# Substitutions in a nanobody against a Nitrospira DUF3617 protein

The target, a DUF3617 family protein from Nitrospira sp.: MQIYPCYWVFTIVSTLAFFPVSNSLAEEAIQQGQWRTTEEVLEMVNPLLAPEMIEKRKSTPMTVEFCVRSNSLETLLGVGKDKHGLCEGPINIGMGKISIQRTCTTGLGKSIQKIDGTYTPTRVERIREDTTDTPKGKIHMKTKAVIERIGGECKP

The starting nanobody: QVQLQESGGGLVQAGGSLRLSCAVSGSNFIILYMGWYRQAPGKQREFVASIIVGDTATYRDSVKGRFTISRDNAKNTVYLQMNSLKPEDTAVYYCNAGLLDESRGFLMQQYWGQGTQVTVSS

Structure prediction before any mutation:
Amino acid sequence: MQIYPCYWVFTIVSTLAFFPVSNSLAEEAIQQGQWRTTEEVLEMVNPLLAPEMIEKRKSTPMTVEFCVRSNSLETLLGVGKDKHGLCEGPINIGMGKISIQRTCTTGLGKSIQKIDGTYTPTRVERIREDTTDTPKGKIHMKTKAVIERIGGECKP
Amino acid sequence: QVQLQESGGGLVQAGGSLRLSCAVSGSNFIILYMGWYRQAPGKQREFVASIIVGDTATYRDSVKGRFTISRDNAKNTVYLQMNSLKPEDTAVYYCNAGLLDESRGFLMQQYWGQGTQVTVSS
């Protein structure tokens, strides 16, 4: 019968050996909980939408609350792991800074995604610009957002 | 929350037909395009077909003339009619959509279904 080693040995050793810092920091950039996005449209061109919808969106800052169940800033920003190989380009997140530029293949055509900003574990400020050339014309949207944690418990 | 659900996959003999469906559920979104990708074991996911608002369809060359994409706007559903199926069409077929989603600040976001298996036997 293999008997457990003395528990005290495990306690002494376990505090020293088991914190790989850099991978944990990349995956632990933000805290989970209830968050809120406040977003302004800086630029918007979309030939697939009615002009009235474009004007309403441009003139009305949007506020949306949502539950964050991941500590990953990439997931929060909607640029999470692309297992399908449809997006290429640098994702630079670290030291409170965000710099992302990717080209993605979509059903509309190739899309260029740019995100620049800053973050803390509870607050993200970013400028996002998406540009797609489609058979019906160019879709372009540039937004400024503040994305911030407003509580530790998600709303039902 | 936006979800995509595929249906209509299955086993069929070469030369046969299948019709895939994909429904978008949720609230507060505008669909800009829907489409289909496929992935065979050990291979990268590849584009099959897409349809944008205004009904412009685009197809992978190897399926043109055999596959037809269409949509039902009232049901937020896209269909892929697959005719003259070949063994090389065997794959998991994934529904894909580009939406303006209010919960994500009305930026265009891509959404994927979980996939439906299509198997074409000789």
């Amino acid at each position: 019968m293999q008997i457990y080693p003395c528990y005290w040995v495990f306690t002494i050793v376990s505090t020293l050996a088991f914190f790989p810092v850099s991978n944990s920091l990349a995956e632990e950039a933000i805290q989970q909980g209830q968050w809120r996005t406040t977003e302004e449209v800086l630029e918007m061109v979309n030939p697939l939408l009615a002009p009235e919808m474009i004007e309403k969106r441009k003139s009305t800052p949007m506020t949306v609350e949502f539950c964050v169940r991941s500590n990953s800033l990439e997931t929060l920003l909607g640029v999470g792991k692309d297992k399908h190989g449809l997006c290429e380009g640098p994702i630079n997140i670290g030291m409170g800074k965000i710099s992302i530029q990717r080209t993605c293949t979509t059903g509309l055509g190739k899309s260029i995604q740019k995100i620049d900003g800053t973050y803390t574990p509870t607050r993200v400020e970013r400028i996002r610009e998406d540009t797609t050339d489609t058979p019906k014309g160019k879709i372009h949207m540039k937004t400024k957002a503040v994305i911030e944690r407003i509580g530790g418990e998600c709303k039902p | 929350q936006v979800q995509l659900q595929e249906s209509g996959g299955g086993l069929v003999q070469a030369g046969g037909s299948l019709r895939l469906s994909c429904a978008v559920s949720g609230s507060n979104f505008i669909i800009l395009y829907m489409g289909w990708y496929r992935q065979a074991p050990g291979k990268q996911r590849e584009f099959v077909a897409s349809i944008i608002v205004g009904d412009t369809a685009t197809y992978r060359d190897s399926v043109k003339g055999r596959f037809t994409i269409s949509r039902d706007n009232a049901k937020n559903t896209v269909y892929l009619q697959m005719n003259s199926l070949k063994p090389e069409d065997t794959a998991v077929y994934y529904c894909n959509a580009g939406l303006l989603d209010e919960s994500r600040g009305f930026l265009m976001q891509q959404y994927w279904g979980q996939g439906t298996q299509v198997t074409v036997s000789s």

In the starting model, the binder's CDR1 and CDR2 loops lay against the target's Leu48, Leu49, Met53, Gly107, Leu108, Pro135 and Lys136. CDR3 reached the target's helical Arg57 and strand residue Met141, while the framework covered its His84 and Leu86. Numbering is sequential along each chain and follows no antibody scheme. All structures and binding effects here were computed, not measured.

## 1. Tyrosine in place of Thr56

The binder's Thr56, in CDR2, packed against the target's Pro135. With tyrosine there, predicted binding was essentially unchanged. The ring touched the target's Lys136 as well as Pro135, but the extra contact apparently added little, and threonine stayed.

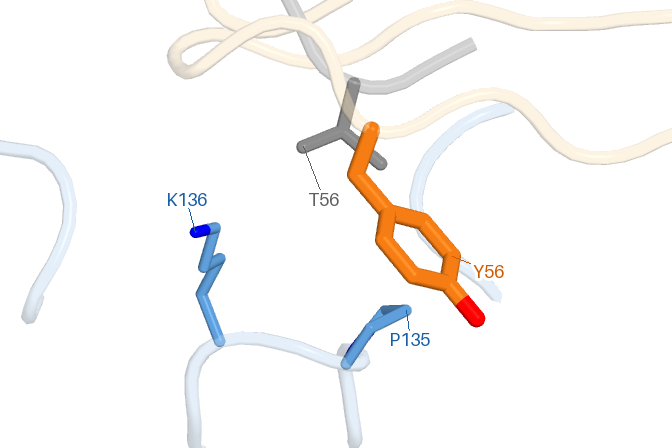
Tyrosine (orange) in place of the binder's Thr56 (gray), with the target's Pro135 and Lys136 (blue). The close-ups each come from a single predicted structure, whose polar contacts are dashed; the description keeps to bonds found in a majority of the models.

## 2. Arginine in place of Leu107

In CDR3, the binder's Leu107 rested on the target's Met141. Given arginine instead, the binder was predicted to gain affinity, and the substitution was carried forward.

Arg107 formed salt bridges with the target's Glu39 and Asp130, hydrogen-bonded to Thr143 and packed on Arg128. Pairing with the acids probably outweighed the repulsion from the target's nearby Arg126 and Arg128. Elsewhere, the binder's Gln110 gained a hydrogen bond to the target's Thr105 backbone, and its Ser50 stopped packing on the target's Gly107.

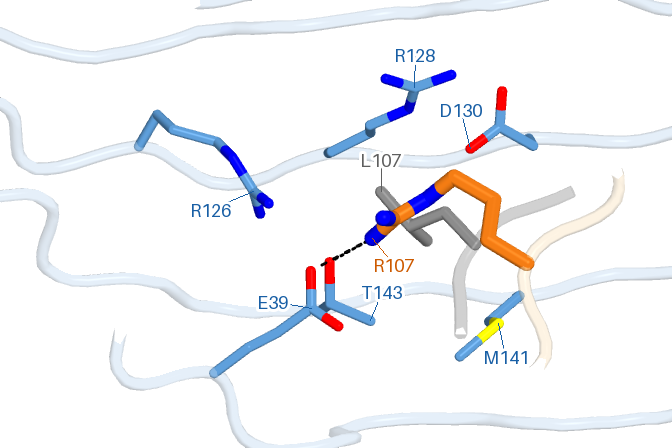
Arginine in place of the binder's Leu107, with the target's Glu39, Arg126, Arg128, Asp130, Met141 and Thr143.

## 3. Serine in place of Arg107

Serine put a short, neutral side chain where the binder's Arg107 had bridged the target's Glu39 and Asp130. Computed affinity declined from the best design so far. Ser107 made no lasting contact, and the changes at the binder's Gln110 and Ser50 were reversed. Polarity without reach or charge seemed insufficient, so arginine remained.

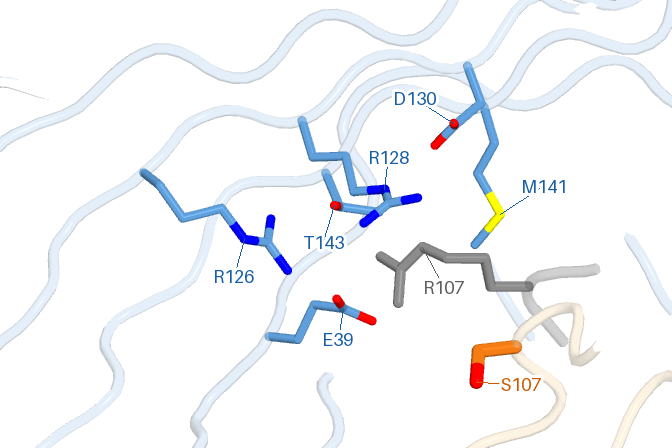
Serine in place of the binder's Arg107, with the target's Glu39, Arg128, Asp130 and Thr143.

## 4. Isoleucine in place of Arg107

Isoleucine offered hydrophobic bulk where the binder's Arg107 met the same charged patch. Predicted binding weakened, and arginine was kept. Ile107 only grazed the target's Glu39. Leucine, serine and isoleucine had all fallen short of arginine, suggesting that this patch rewarded a long, positively charged side chain.

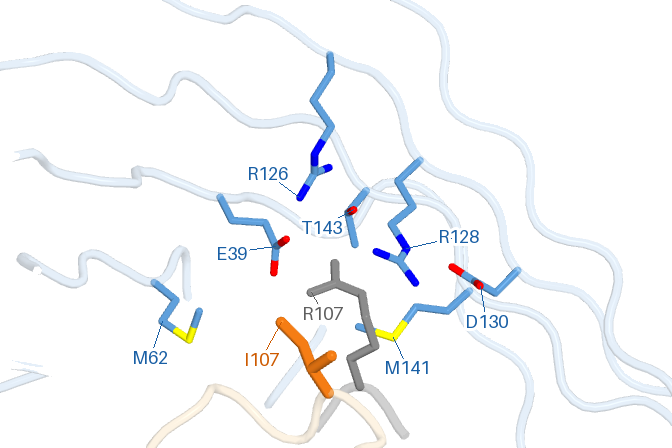
Isoleucine in place of the binder's Arg107, with the target's Glu39, Arg128, Asp130 and Met141.

## 5. Aspartate in place of Thr56

In the best design so far, the binder's Thr56 had no persistent contact with the target. With aspartate there, affinity was expected to hold steady. Asp56 formed a salt bridge with the target's Lys136, but such pairs often gain little over each charge's interaction with water, which may have applied here. Threonine stayed.

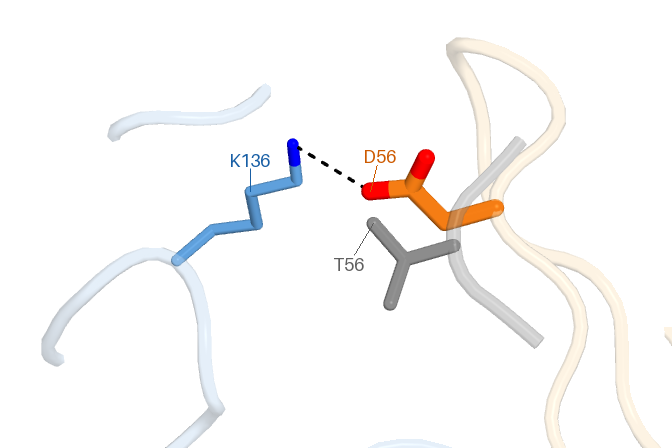
Aspartate in place of the binder's Thr56, with the target's Lys136.

## 6. Arginine in place of Val53

The binder's Val53, in CDR2, packed against the target's Leu48. Arginine brought a computed improvement in affinity and joined the best design so far.

Arg53 kept that packing and added a hydrogen bond to the Leu48 backbone. Arginine has a hydrocarbon stem and a tip rich in hydrogen-bond donors, which probably let it engage both parts of this loop residue.

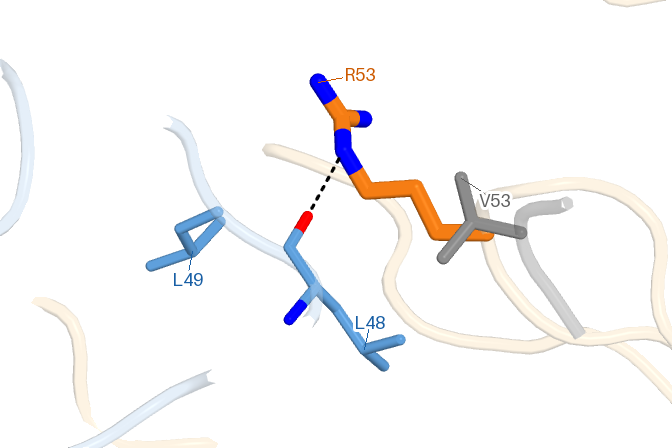
Arginine in place of the binder's Val53, with the target's Leu48 and Leu49.

## 7. Tyrosine in place of Ile52

Next door, the binder's Ile52 lay against the target's Leu108 and Lys136. With tyrosine, predicted binding weakened sharply, and isoleucine was retained.

Tyr52 touched the same residues, but other contacts suffered. The binder's Arg53 lost its hydrogen bond to the target's Leu48, and its Met108 came away from the target's Thr106 and Leu108. The ring was probably too bulky to fit without disturbing its surroundings.

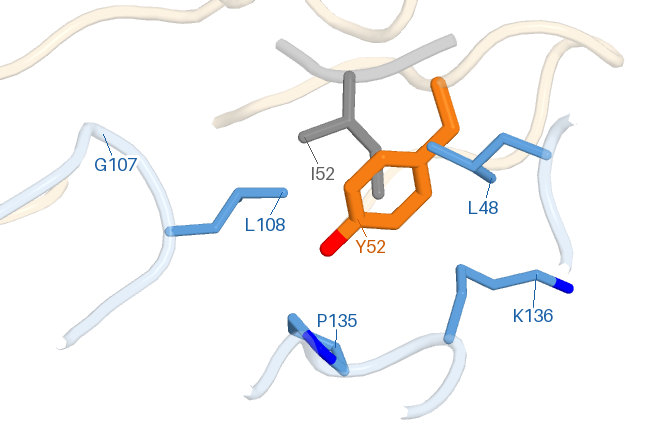
Tyrosine in place of the binder's Ile52, with the target's Leu48, Leu108 and Lys136.

## 8. Threonine in place of Ser50

The binder's Ser50, in CDR2, packed on the target's Gly107 and hydrogen-bonded to its backbone. Carrying threonine, the binder was expected to bind about as well. The packing went but the hydrogen bond survived, suggesting that either small hydroxyl side chain could serve. Serine stayed.

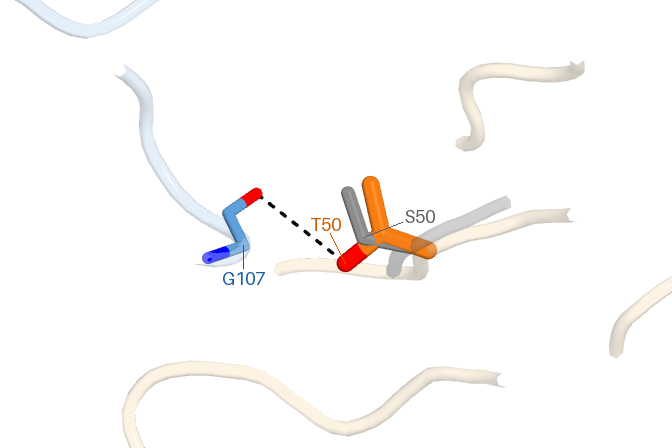
Threonine in place of the binder's Ser50, with the target's Gly107.

## 9. Methionine in place of Phe106

In CDR3, the binder's Phe106 only brushed the target's Arg57 and Met141. Methionine produced no real departure in computed affinity and was not adopted. It packed on Arg57, so a flexible hydrophobic chain seemed to serve about as well as the ring.

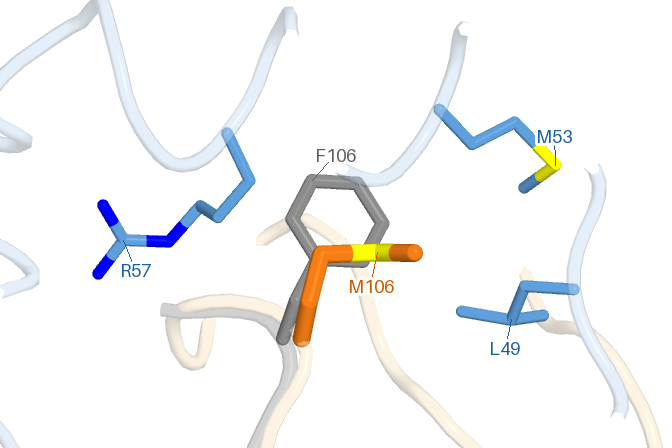
Methionine in place of the binder's Phe106, with the target's Leu49, Met53 and Arg57.

## 10. Proline in place of Arg53

The binder's Arg53 held the target's Leu48 through packing and a backbone hydrogen bond. With proline, predicted binding was weaker than in the best design so far, so arginine stayed.

Pro53 made only glancing contact with the target's Leu48 and Lys136, and the binder's Met108 lost its packing on the target's Thr106 and Leu108. Like valine, proline has no side-chain donor, and its rigid ring may also have altered the loop.

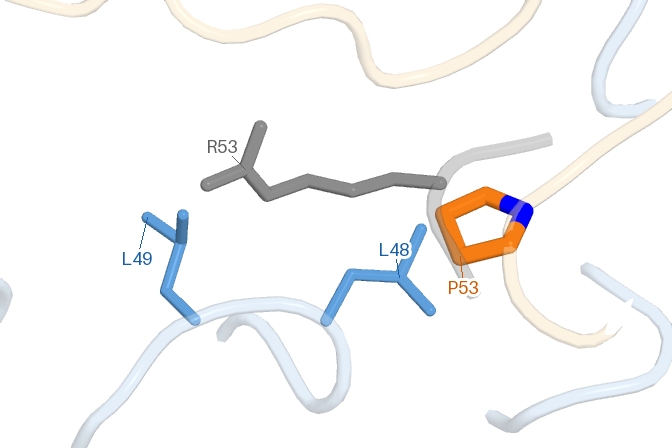
Proline in place of the binder's Arg53, with the target's Leu48 and Leu49.

## 11. Lysine in place of Leu32

The binder's Leu32, in CDR1, sat against the target's Leu48 and Leu108. With lysine there, affinity was predicted to fall steeply, and leucine was kept.

Lys32 packed on Leu48 and hydrogen-bonded to its backbone, but left Leu108. The binder's Arg53 lost its own bond to that backbone, while its Ile30 and Tyr33 lost packing on the target's Met53 and Thr106, respectively. New contacts from the binder's Tyr37 and Phe106 did not compensate. A charge among these leucines was probably costly, and it may have competed with Arg53.

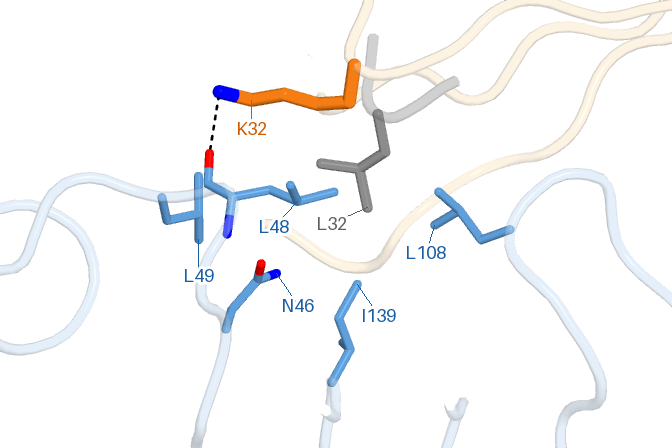
Lysine in place of the binder's Leu32, with the target's Leu48, Leu49 and Leu108.

## 12. Isoleucine in place of Thr58

The binder's Thr58, in CDR2, just grazed the target's Pro135. Isoleucine improved computed affinity and was carried forward.

Ile58 packed on the proline, and a side chain with more hydrocarbon plausibly suited that nonpolar ring. Elsewhere, the binder's Tyr37 gained packing on the target's Thr105, while its Tyr33 left the target's Thr106.

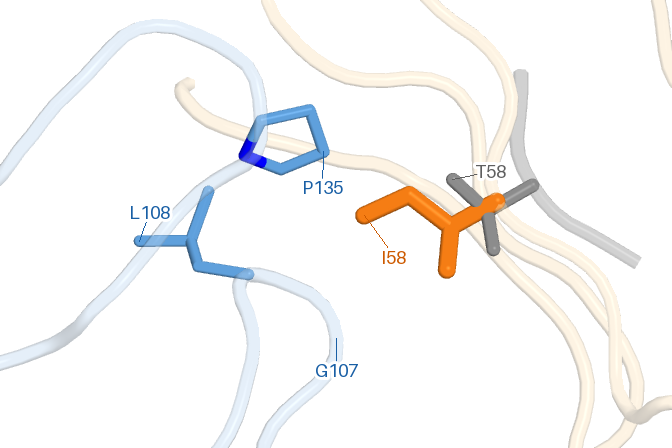
Isoleucine in place of the binder's Thr58, with the target's Gly107, Leu108 and Pro135.

## 13. Valine in place of Leu100

In CDR3, the binder's Leu100 packed on the target's Leu49. With valine, predicted binding strengthened, and this became the best design so far.

Val100 itself scarcely reached Leu49, so its own contacts did not explain the gain. The smaller residue may have let others settle: the binder's Phe106 now packed on Leu49 and its Ile52 on the target's Pro135, although its Leu32 lost the target's Leu108.

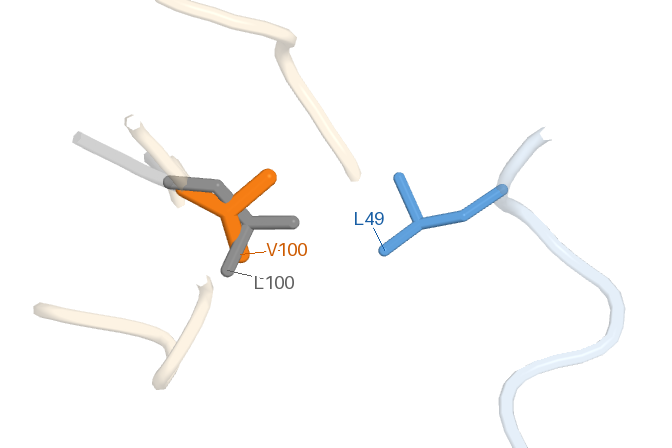
Valine in place of the binder's Leu100, with the target's Leu49.

## 14. Leucine in place of Ile52

The binder's Ile52 now touched the target's Leu48, Leu108 and Pro135. With leucine, affinity was expected to stay about level, and isoleucine remained.

Leu52 kept only Leu108. The binder's Leu32 replaced its Phe106 against the target's Leu49, and its Thr56 picked up the target's Lys136. The site seemed to absorb a change of shape at constant size far better than it had absorbed tyrosine.

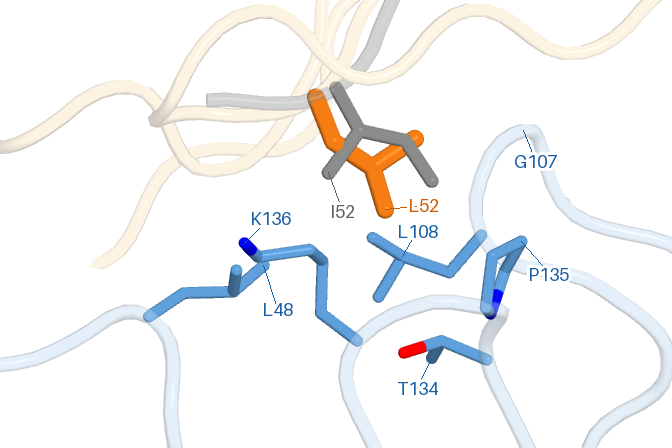
Leucine in place of the binder's Ile52, with the target's Leu48, Leu108, Pro135 and Lys136.

## 15. Tyrosine in place of Gly105

The binder's Gly105, in CDR3, hydrogen-bonded through its backbone to the target's Arg57. Tyrosine brought a decline in computed affinity and was dropped.

Tyr105 kept the bond and packed on the target's Arg57 and Met62, while the binder's Phe106 gained the target's Met53. These added contacts did not account for the loss. The loop may have needed a backbone shape that glycine adopts more easily.

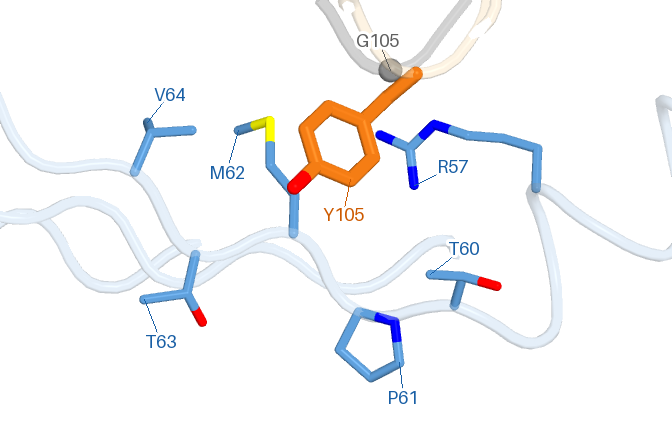
Tyrosine in place of the binder's Gly105, with the target's Arg57 and Met62.

## 16. Arginine in place of Ile58

The binder's Ile58 rested on the target's Pro135. With arginine, predicted binding was about the same, so isoleucine stayed.

Arg58 packed on the target's Pro135 and Leu108 and hydrogen-bonded to its Gly107 backbone. The binder's Leu32 also regained Leu108. The cost of ordering a long, charged side chain may have offset these additions.

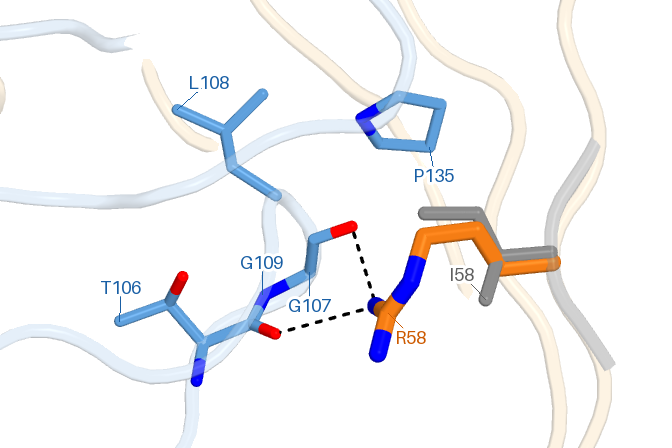
Arginine in place of the binder's Ile58, with the target's Gly107, Leu108 and Pro135.

## 17. Valine in place of Ile58

Valine shortened the binder's side chain that lay against the target's Pro135. Affinity was predicted to hold roughly steady, and isoleucine was retained.

Val58 barely reached the proline, while the binder's Leu32 again picked up the target's Leu108. Threonine had also only grazed Pro135, so close packing there was unlikely to be the whole reason for the gain in step 12.

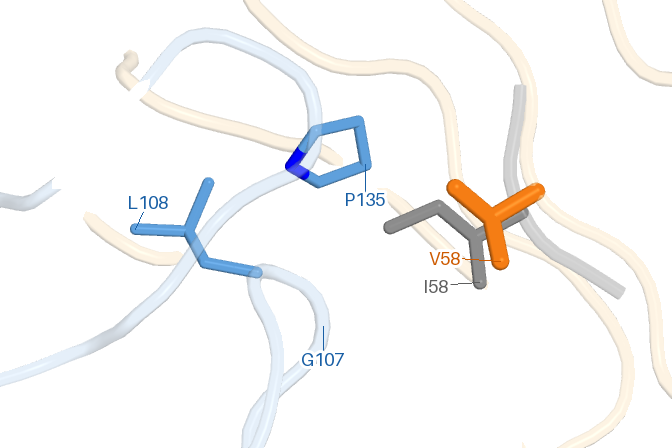
Valine in place of the binder's Ile58, with the target's Gly107, Leu108 and Pro135.

## 18. Leucine in place of Ile58

Leucine moved the branch point of the binder's side chain facing the target's Pro135. Computed affinity showed no clear change, and isoleucine stayed. Leu58 packed on Pro135 too. With arginine, valine and leucine all comparable to isoleucine, losing threonine's short polar side chain may have mattered more than the exact replacement.

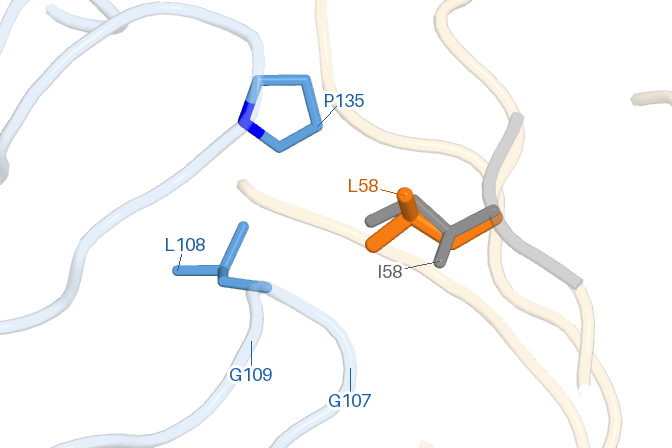
Leucine in place of the binder's Ile58, with the target's Gly107, Leu108 and Pro135.

## The best design

The best design overall came from step 13: QVQLQESGGGLVQAGGSLRLSCAVSGSNFIILYMGWYRQAPGKQREFVASIIRGDTAIYRDSVKGRFTISRDNAKNTVYLQMNSLKPEDTAVYYCNAGLVDESRGFRMQQYWGQGTQVTVSS

It carried arginine in place of Val53, isoleucine in place of Thr58, valine in place of Leu100 and arginine in place of Leu107. It was predicted to bind far better than the starting nanobody, with a confidently modelled interface.

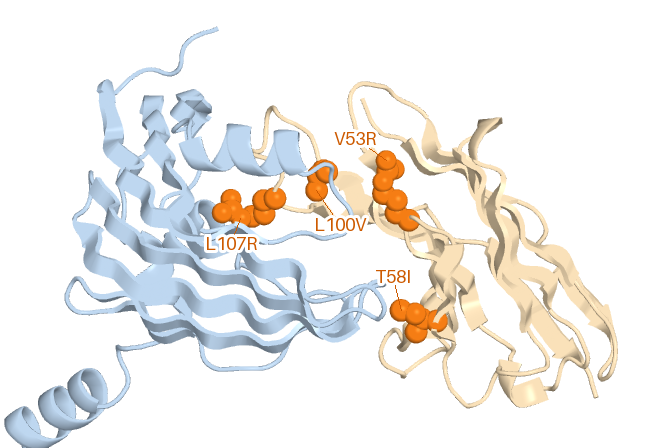
The whole final complex, with the target in pale blue, the binder in pale orange and the side chains that differ from the start as orange spheres.

## What this target wants

The predictions favored arginine at binder position 107, reaching the target's Glu39 and Asp130, and arginine at 53, engaging the side chain and backbone of the target's Leu48. Around the target's Leu48, Leu49 and Leu108, they favored aliphatic residues of modest size: leucine at binder position 32, isoleucine or leucine at 52, and valine at 100. Glycine was preferred to tyrosine at 105.

Binder position 58 accepted isoleucine, leucine, valine or arginine, and the substitutions at 50, 56 and 106 made little difference. The framework's Tyr37, Arg45 and Trp112 covered the target's His84 and Leu86 but were never varied, so their importance was untested.

Above all, the predictions argued against lysine at binder position 32 and tyrosine at 52, followed by proline at 53, tyrosine at 105, and serine or isoleucine at 107. They favored preserving the fit of neighboring residues, since an added contact often brought no predicted gain.